Mutations in a minibinder against a plant pentapeptide repeat protein

The target was a pentapeptide repeat-containing protein from a vascular plant, or possibly one domain of it. The site lay mostly on loops, with a short stretch of helix at one edge, and mixed hydrophobic side chains with charged ones.

Target sequence: MRGADLSGQDLRGAVFAACDCRKINLRGSNLDSSTDTFAGFEGGDLQDTSWVQALADRVVFRMTNLQNAIFTNAILTGSQFDGADITGADFTEAILDNYQRLKLCKRATGTNSITGVETRESLACS

Starting sequence of the 84-residue binder: QNVTFDPDDLEGVKEMLKEYGSDDEFLKALLRENIRQTRKYIGDRKKSKNLAKVADLFVEVLGPEKYDKVDAEYFKNPGDDDNN

Binder helix 2 lay against target F38, D57 and R58, and helix 3 ran past target I95 and D97 toward Y99. Helix 4 also met that tyrosine and reached back to target R58 and V60. All structures and effects on binding described here were computed, and none was measured. Each mutant was made from the reference, the best design up to that point, and compared with it.

1. R45T with Y74L made predicted binding far weaker, and the mutant could not be placed reliably on the target. In helix 3, R45 had hydrogen-bonded to the backbone of target N73 and E93 and rested against I95, whereas Y74 in helix 4 had only grazed target F38. Losing the arginine seemed the likelier cause, but the two mutations were not separated.

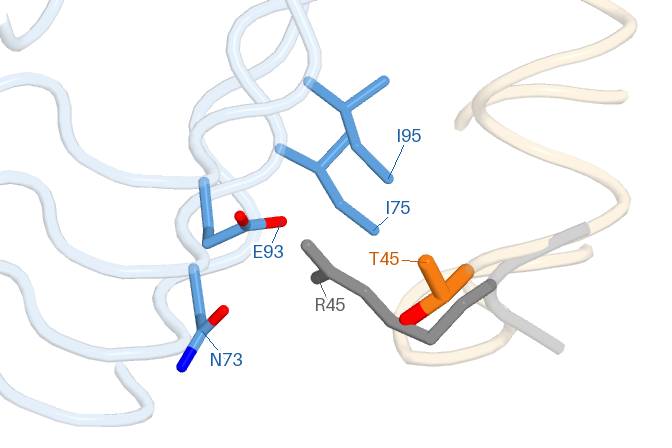
R45T overlaid on the reference pose near target N73, E93 and I95, with the old side chain gray, the new one orange and target residues blue. Each close-up shows one of several predicted models, with close polar atoms joined by dashes; the description keeps to bonds found in a majority of the models.

2. D56E, in helix 3, was predicted to destabilize the complex severely, leaving no trustworthy binding mode. The aspartate had hydrogen-bonded to the backbone of target N98 and Y99, despite the like charge of D97 nearby. Glutamate keeps the charge and adds one methylene, which suggested that these bonds needed the carboxylate at just the right reach.

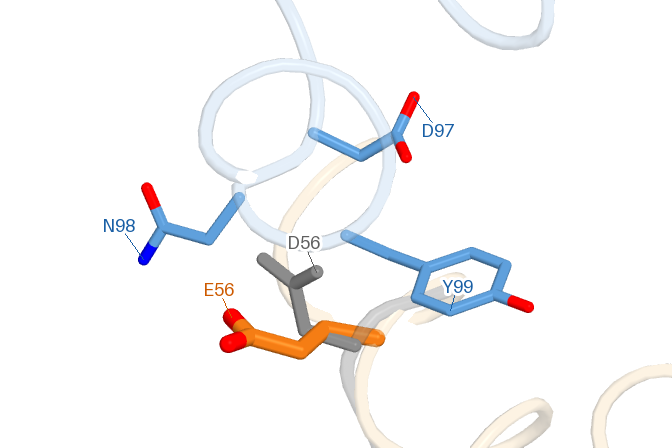
D56E overlaid on the reference pose beside target D97, N98 and Y99.

3. I35E was inferior by the score. The isoleucine, in helix 2, had lain against target F38 and R58. Glutamate kept both contacts and formed a salt bridge with R58, which binder Y74 now touched as well. It also came close to target D57, and that repulsion, or the cost of partly burying a charge, may have outweighed the bridge.

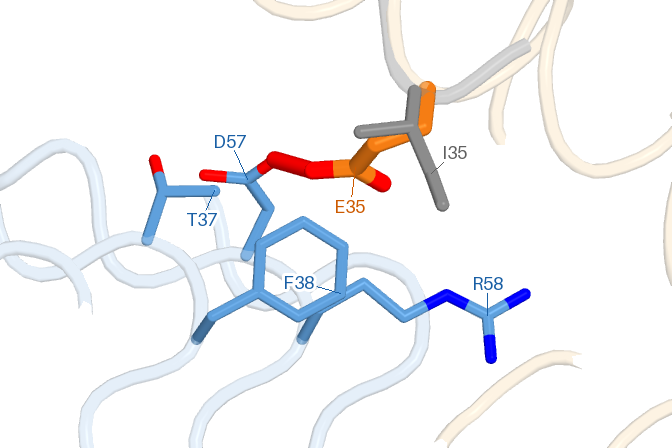
I35E with target F38, D57 and R58.

4. F75W, in helix 4, was expected to reduce affinity. Tryptophan kept the phenylalanine's contacts with target V60 and Q80 and added F38 and R58, while binder I42 lost touch with target I75. The larger ring may have fitted awkwardly, though the contacts alone did not explain the loss.

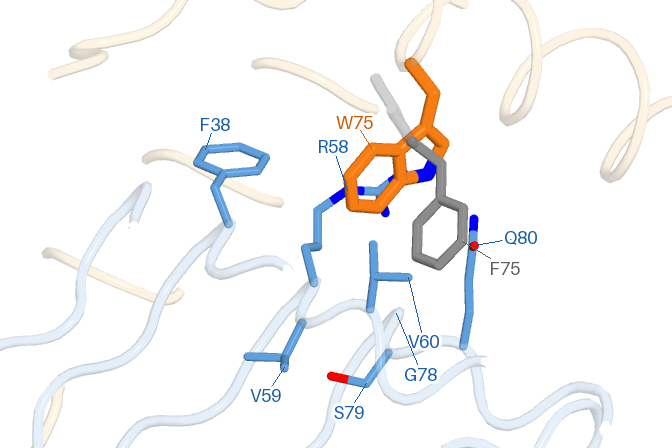
F75W among target F38, R58, V60 and Q80.

5. With I35T, predicted binding was stronger, and this mutant became the reference. Threonine sat against target F38 and R58 as isoleucine had, and binder A52 eased away from target D97. No new contact accounted for the gain, but a small, neutral, polar group plausibly suited the edge of target D57 and R58 better than a hydrocarbon or an acid.

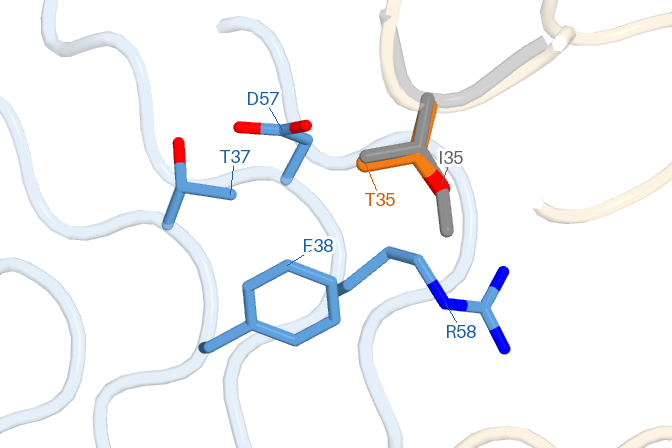
I35T beside target F38, D57 and R58.

6. V59I left the design much less likely to bind, by the model. Both side chains at this helix 3 position touched target Y99, so the contacts offered no explanation. One possibility was that the space around the tyrosine was too snug for another methyl group.

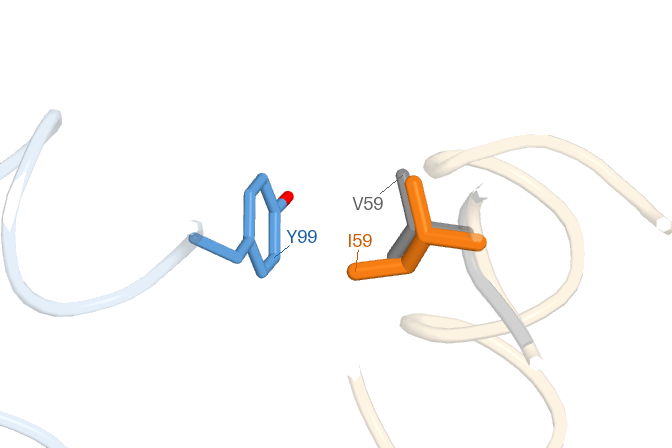
V59I next to target Y99.

7. T35V with D68E was far inferior by the score. Valine kept the contacts with target F38 and R58 but lacked the hydroxyl. In helix 4, E68 retained the hydrogen bond to target Y99 and added a salt bridge to K103, and binder A52 regained target D97. The contacts thus looked richer in a poorer design; the lost hydroxyl, the longer acid or both could have been responsible.

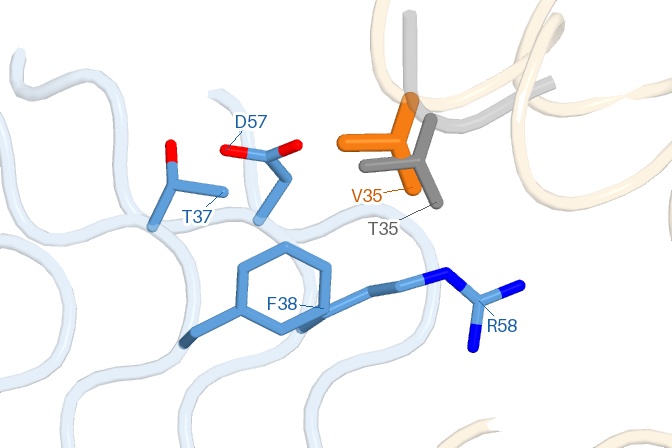
T35V with target F38, D57 and R58.

8. I42F left predicted binding about the same and was not kept. From the loop after helix 2, phenylalanine extended the contact with target L55 to A54 and I75. Elsewhere, binder T35 gained a hydrogen bond to target R58, and target F38 exchanged binder F75 for P78. Covering more surface here brought no evident net benefit.

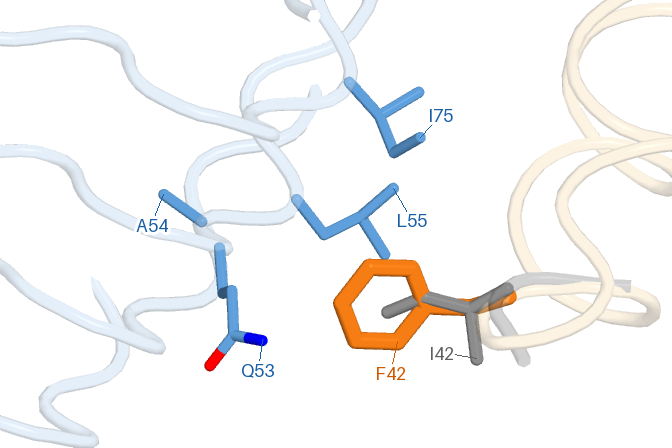
I42F near target A54, L55 and I75.

9. R45K was roughly equal to the reference by the score, and arginine stayed. Lysine gave up the backbone hydrogen bonds to target N73 and E93 and the packing against N73 and I95, but formed a salt bridge with E93. A long, positive side chain apparently could serve this spot in either way.

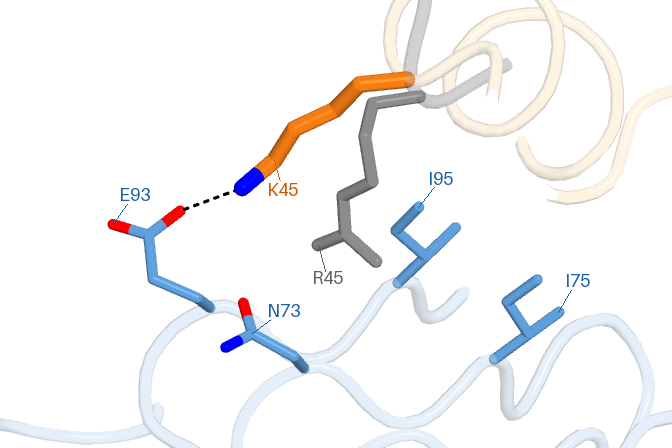
R45K with target N73, E93 and I95.

10. A52L was expected to reduce affinity sharply, and no dependable complex emerged. The alanine, in helix 3, had been in only light contact with target T77, I95, L96 and D97. A methyl group so closely surrounded probably marked a tight approach of the two proteins, with no room for leucine.

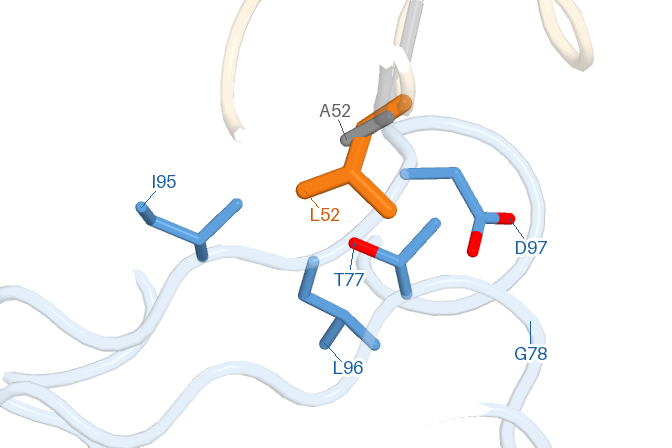
A52L overlaid on the reference pose among target T77, I95, L96 and D97.

11. Predicted binding was far weaker with Y67L, and the binder's placement became uncertain. In helix 4, Y67 had leaned on target Y99, as had binder V59, P64 and D68. Leucine is hydrophobic but shorter and not flat, and presumably could not replace the ring in this cradle.

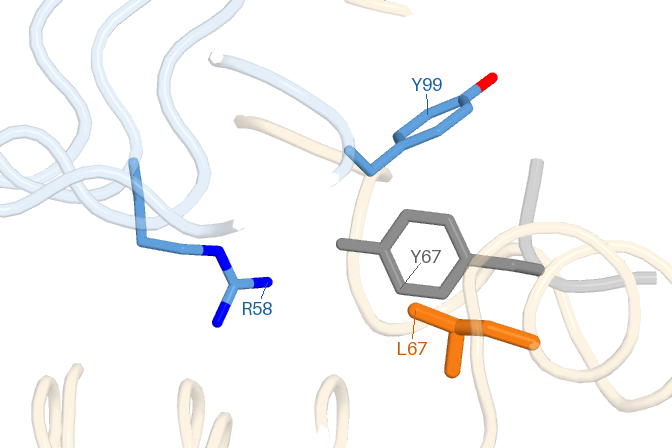
Y67L with target R58 and Y99.

12. Together, R45E and A52R were predicted to destabilize the complex greatly, and gave no credible docked arrangement. Glutamate could not donate the arginine's backbone hydrogen bonds and would bring a negative charge toward target E93. Arginine at binder position 52 would probably crowd the narrow space by target D97, despite the complementary charge. Either mutation might have sufficed.

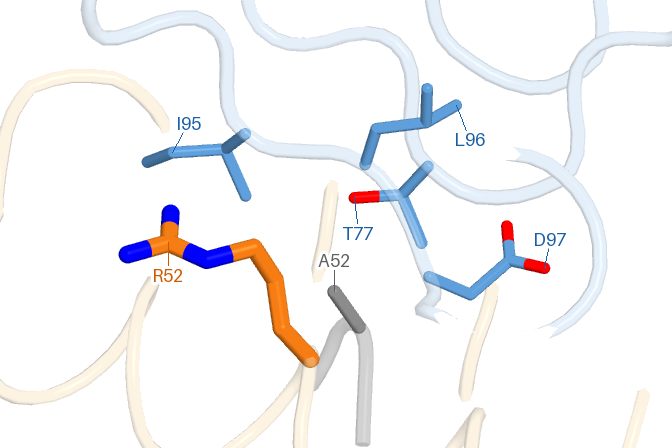
A52R overlaid on the reference pose near target T77, I95 and D97.

13. F75Y was expected to leave affinity essentially unchanged and was not carried forward. In this reference the phenylalanine lay against target F38 and R58; tyrosine touched F38 and V60 and hydrogen-bonded to the F38 backbone. Binder A52 and P78 also picked up target L96 and F38, respectively. The new bond may only have repaid the cost of taking the hydroxyl out of water.

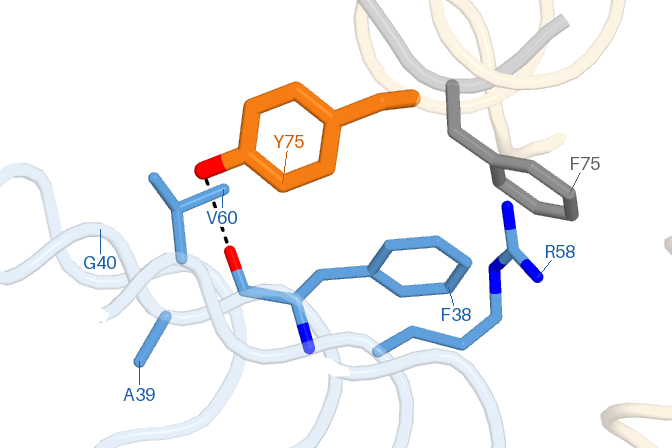
F75Y among target F38, R58 and V60.

14. The P78S mutant was about as likely to bind as the reference, by the model, so proline remained. In the loop after helix 4, proline had just brushed target F38, and serine settled more closely against it. This peripheral contact seemed to matter little.

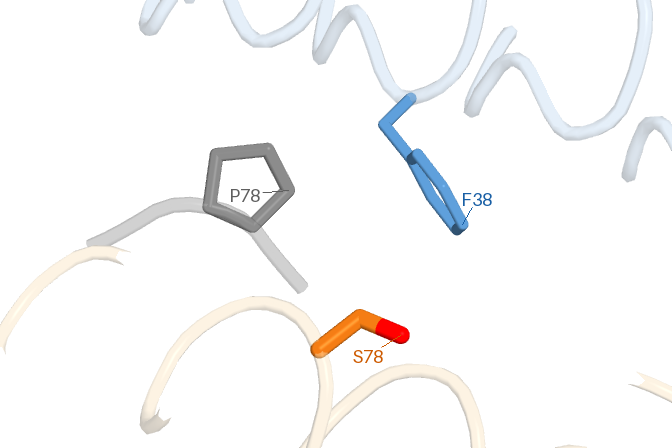
P78S beside target F38, with the old binder overlaid on the new pose.

15. L51Q with N77G made predicted binding much weaker. Leucine and glutamine alike scarcely reached target T77, binder loop position 77 had no lasting target contact in either form, and binder A52 gained target D97. The interface therefore did not explain the result. A polar residue in helix 3 or a more flexible loop might have unsettled the binder's own fold.

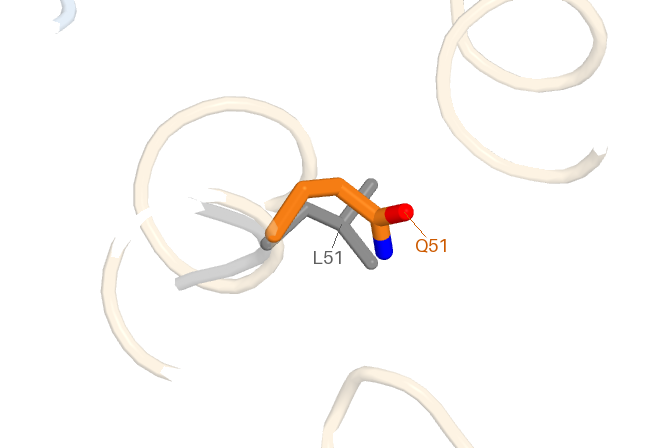
L51Q, with no target residue close enough to be drawn.

16. A55L was predicted to stabilize the complex and joined I35T in the reference. The alanine had touched target D97; leucine kept that contact and reached T77, while binder A52 also closed onto target D97. Unlike position 52, one turn earlier in helix 3, this position appeared to face space that a larger hydrophobic side chain could fill.

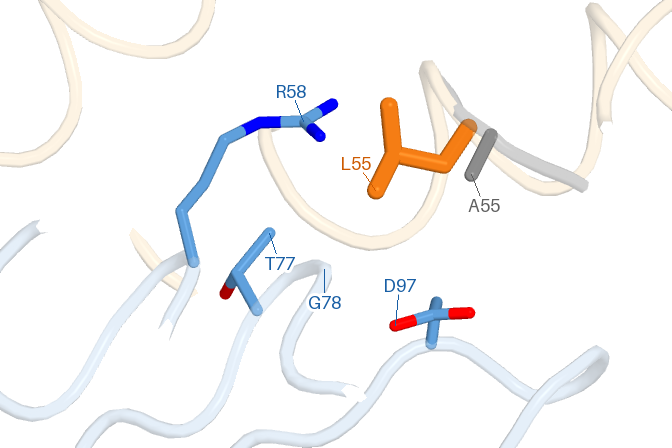
A55L with target R58, T77 and D97.

17. I42R made no appreciable difference to predicted binding, and isoleucine was retained. Arginine preserved the contact with target L55 and added hydrogen bonds to the target's S34 backbone and T35. With aliphatic, aromatic and charged residues all faring alike, this loop position looked permissive, perhaps because it was partly exposed to water.

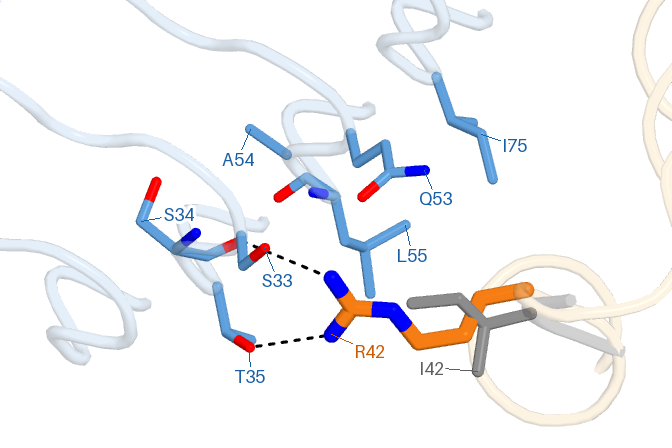
I42R near target S34, T35 and L55.

18. S48Q with F75R was expected to enhance affinity, and both mutations entered the reference. In helix 3, glutamine lay against target I75 and I95, which serine had hardly reached. R75 gave up the ring's contacts with target F38 and V60, rested on R58 and Q80, and hydrogen-bonded to the backbone of R58 and G78. Target R58 lost its salt bridge to binder D71 but gained hydrogen bonds with binder N34 and T38 and contact with binder T35. Better packing and the rearranged polar network could both have helped, but neither mutation was tested alone.

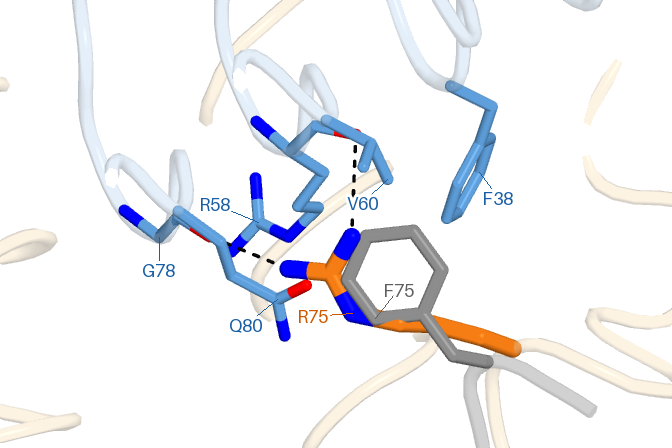
F75R among target F38, R58, V60, G78 and Q80.

The best design overall was mutant 18, which carried I35T, S48Q, A55L and F75R. Its predicted binding was far stronger than that of the start, and its interface was modelled with confidence.

Final sequence: QNVTFDPDDLEGVKEMLKEYGSDDEFLKALLRENTRQTRKYIGDRKKQKNLAKVLDLFVEVLGPEKYDKVDAEYRKNPGDDDNN

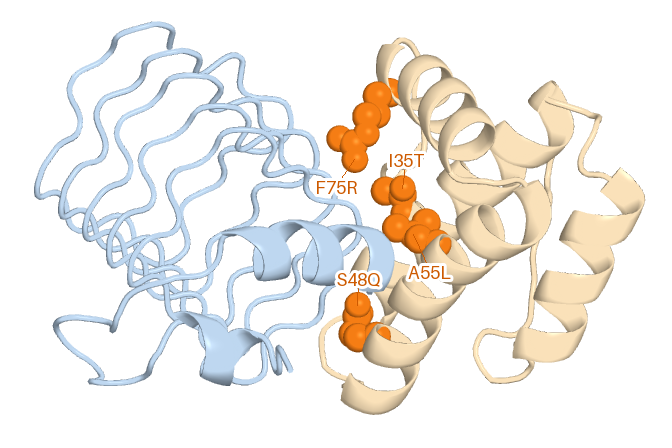
The whole final complex, with the target pale blue, the binder pale orange and the side chains that differ from the start as orange spheres.

The predictions favored a close fit around target Y99, supplied by binder D56, V59, P64, Y67 and D68. That meant a short acid at 56 for the backbone hydrogen bonds, valine at 59 and an aromatic ring at 67; even conservative substitutions at these three were costly. Along helix 3 they favored a small residue at 52, leucine over alanine at 55, and arginine or lysine at 45, facing target E93. Around target R58 they favored neutral polar partners, with threonine best among the residues tried at binder position 35, while binder R75 and Q48 were supported only as a pair.

Binder positions 42 and 78 tolerated the substitutions tried. The changes to avoid, by the model, were extra bulk at 52 or 59, a longer acid at 56, an acid at 35 beside target D57, and tryptophan at 75. Changing binder L51 and N77 together was also costly, although they hardly met the target. Added hydrogen bonds or salt bridges did not by themselves mean stronger predicted binding, and the fit of each side chain to its space appeared to count for more.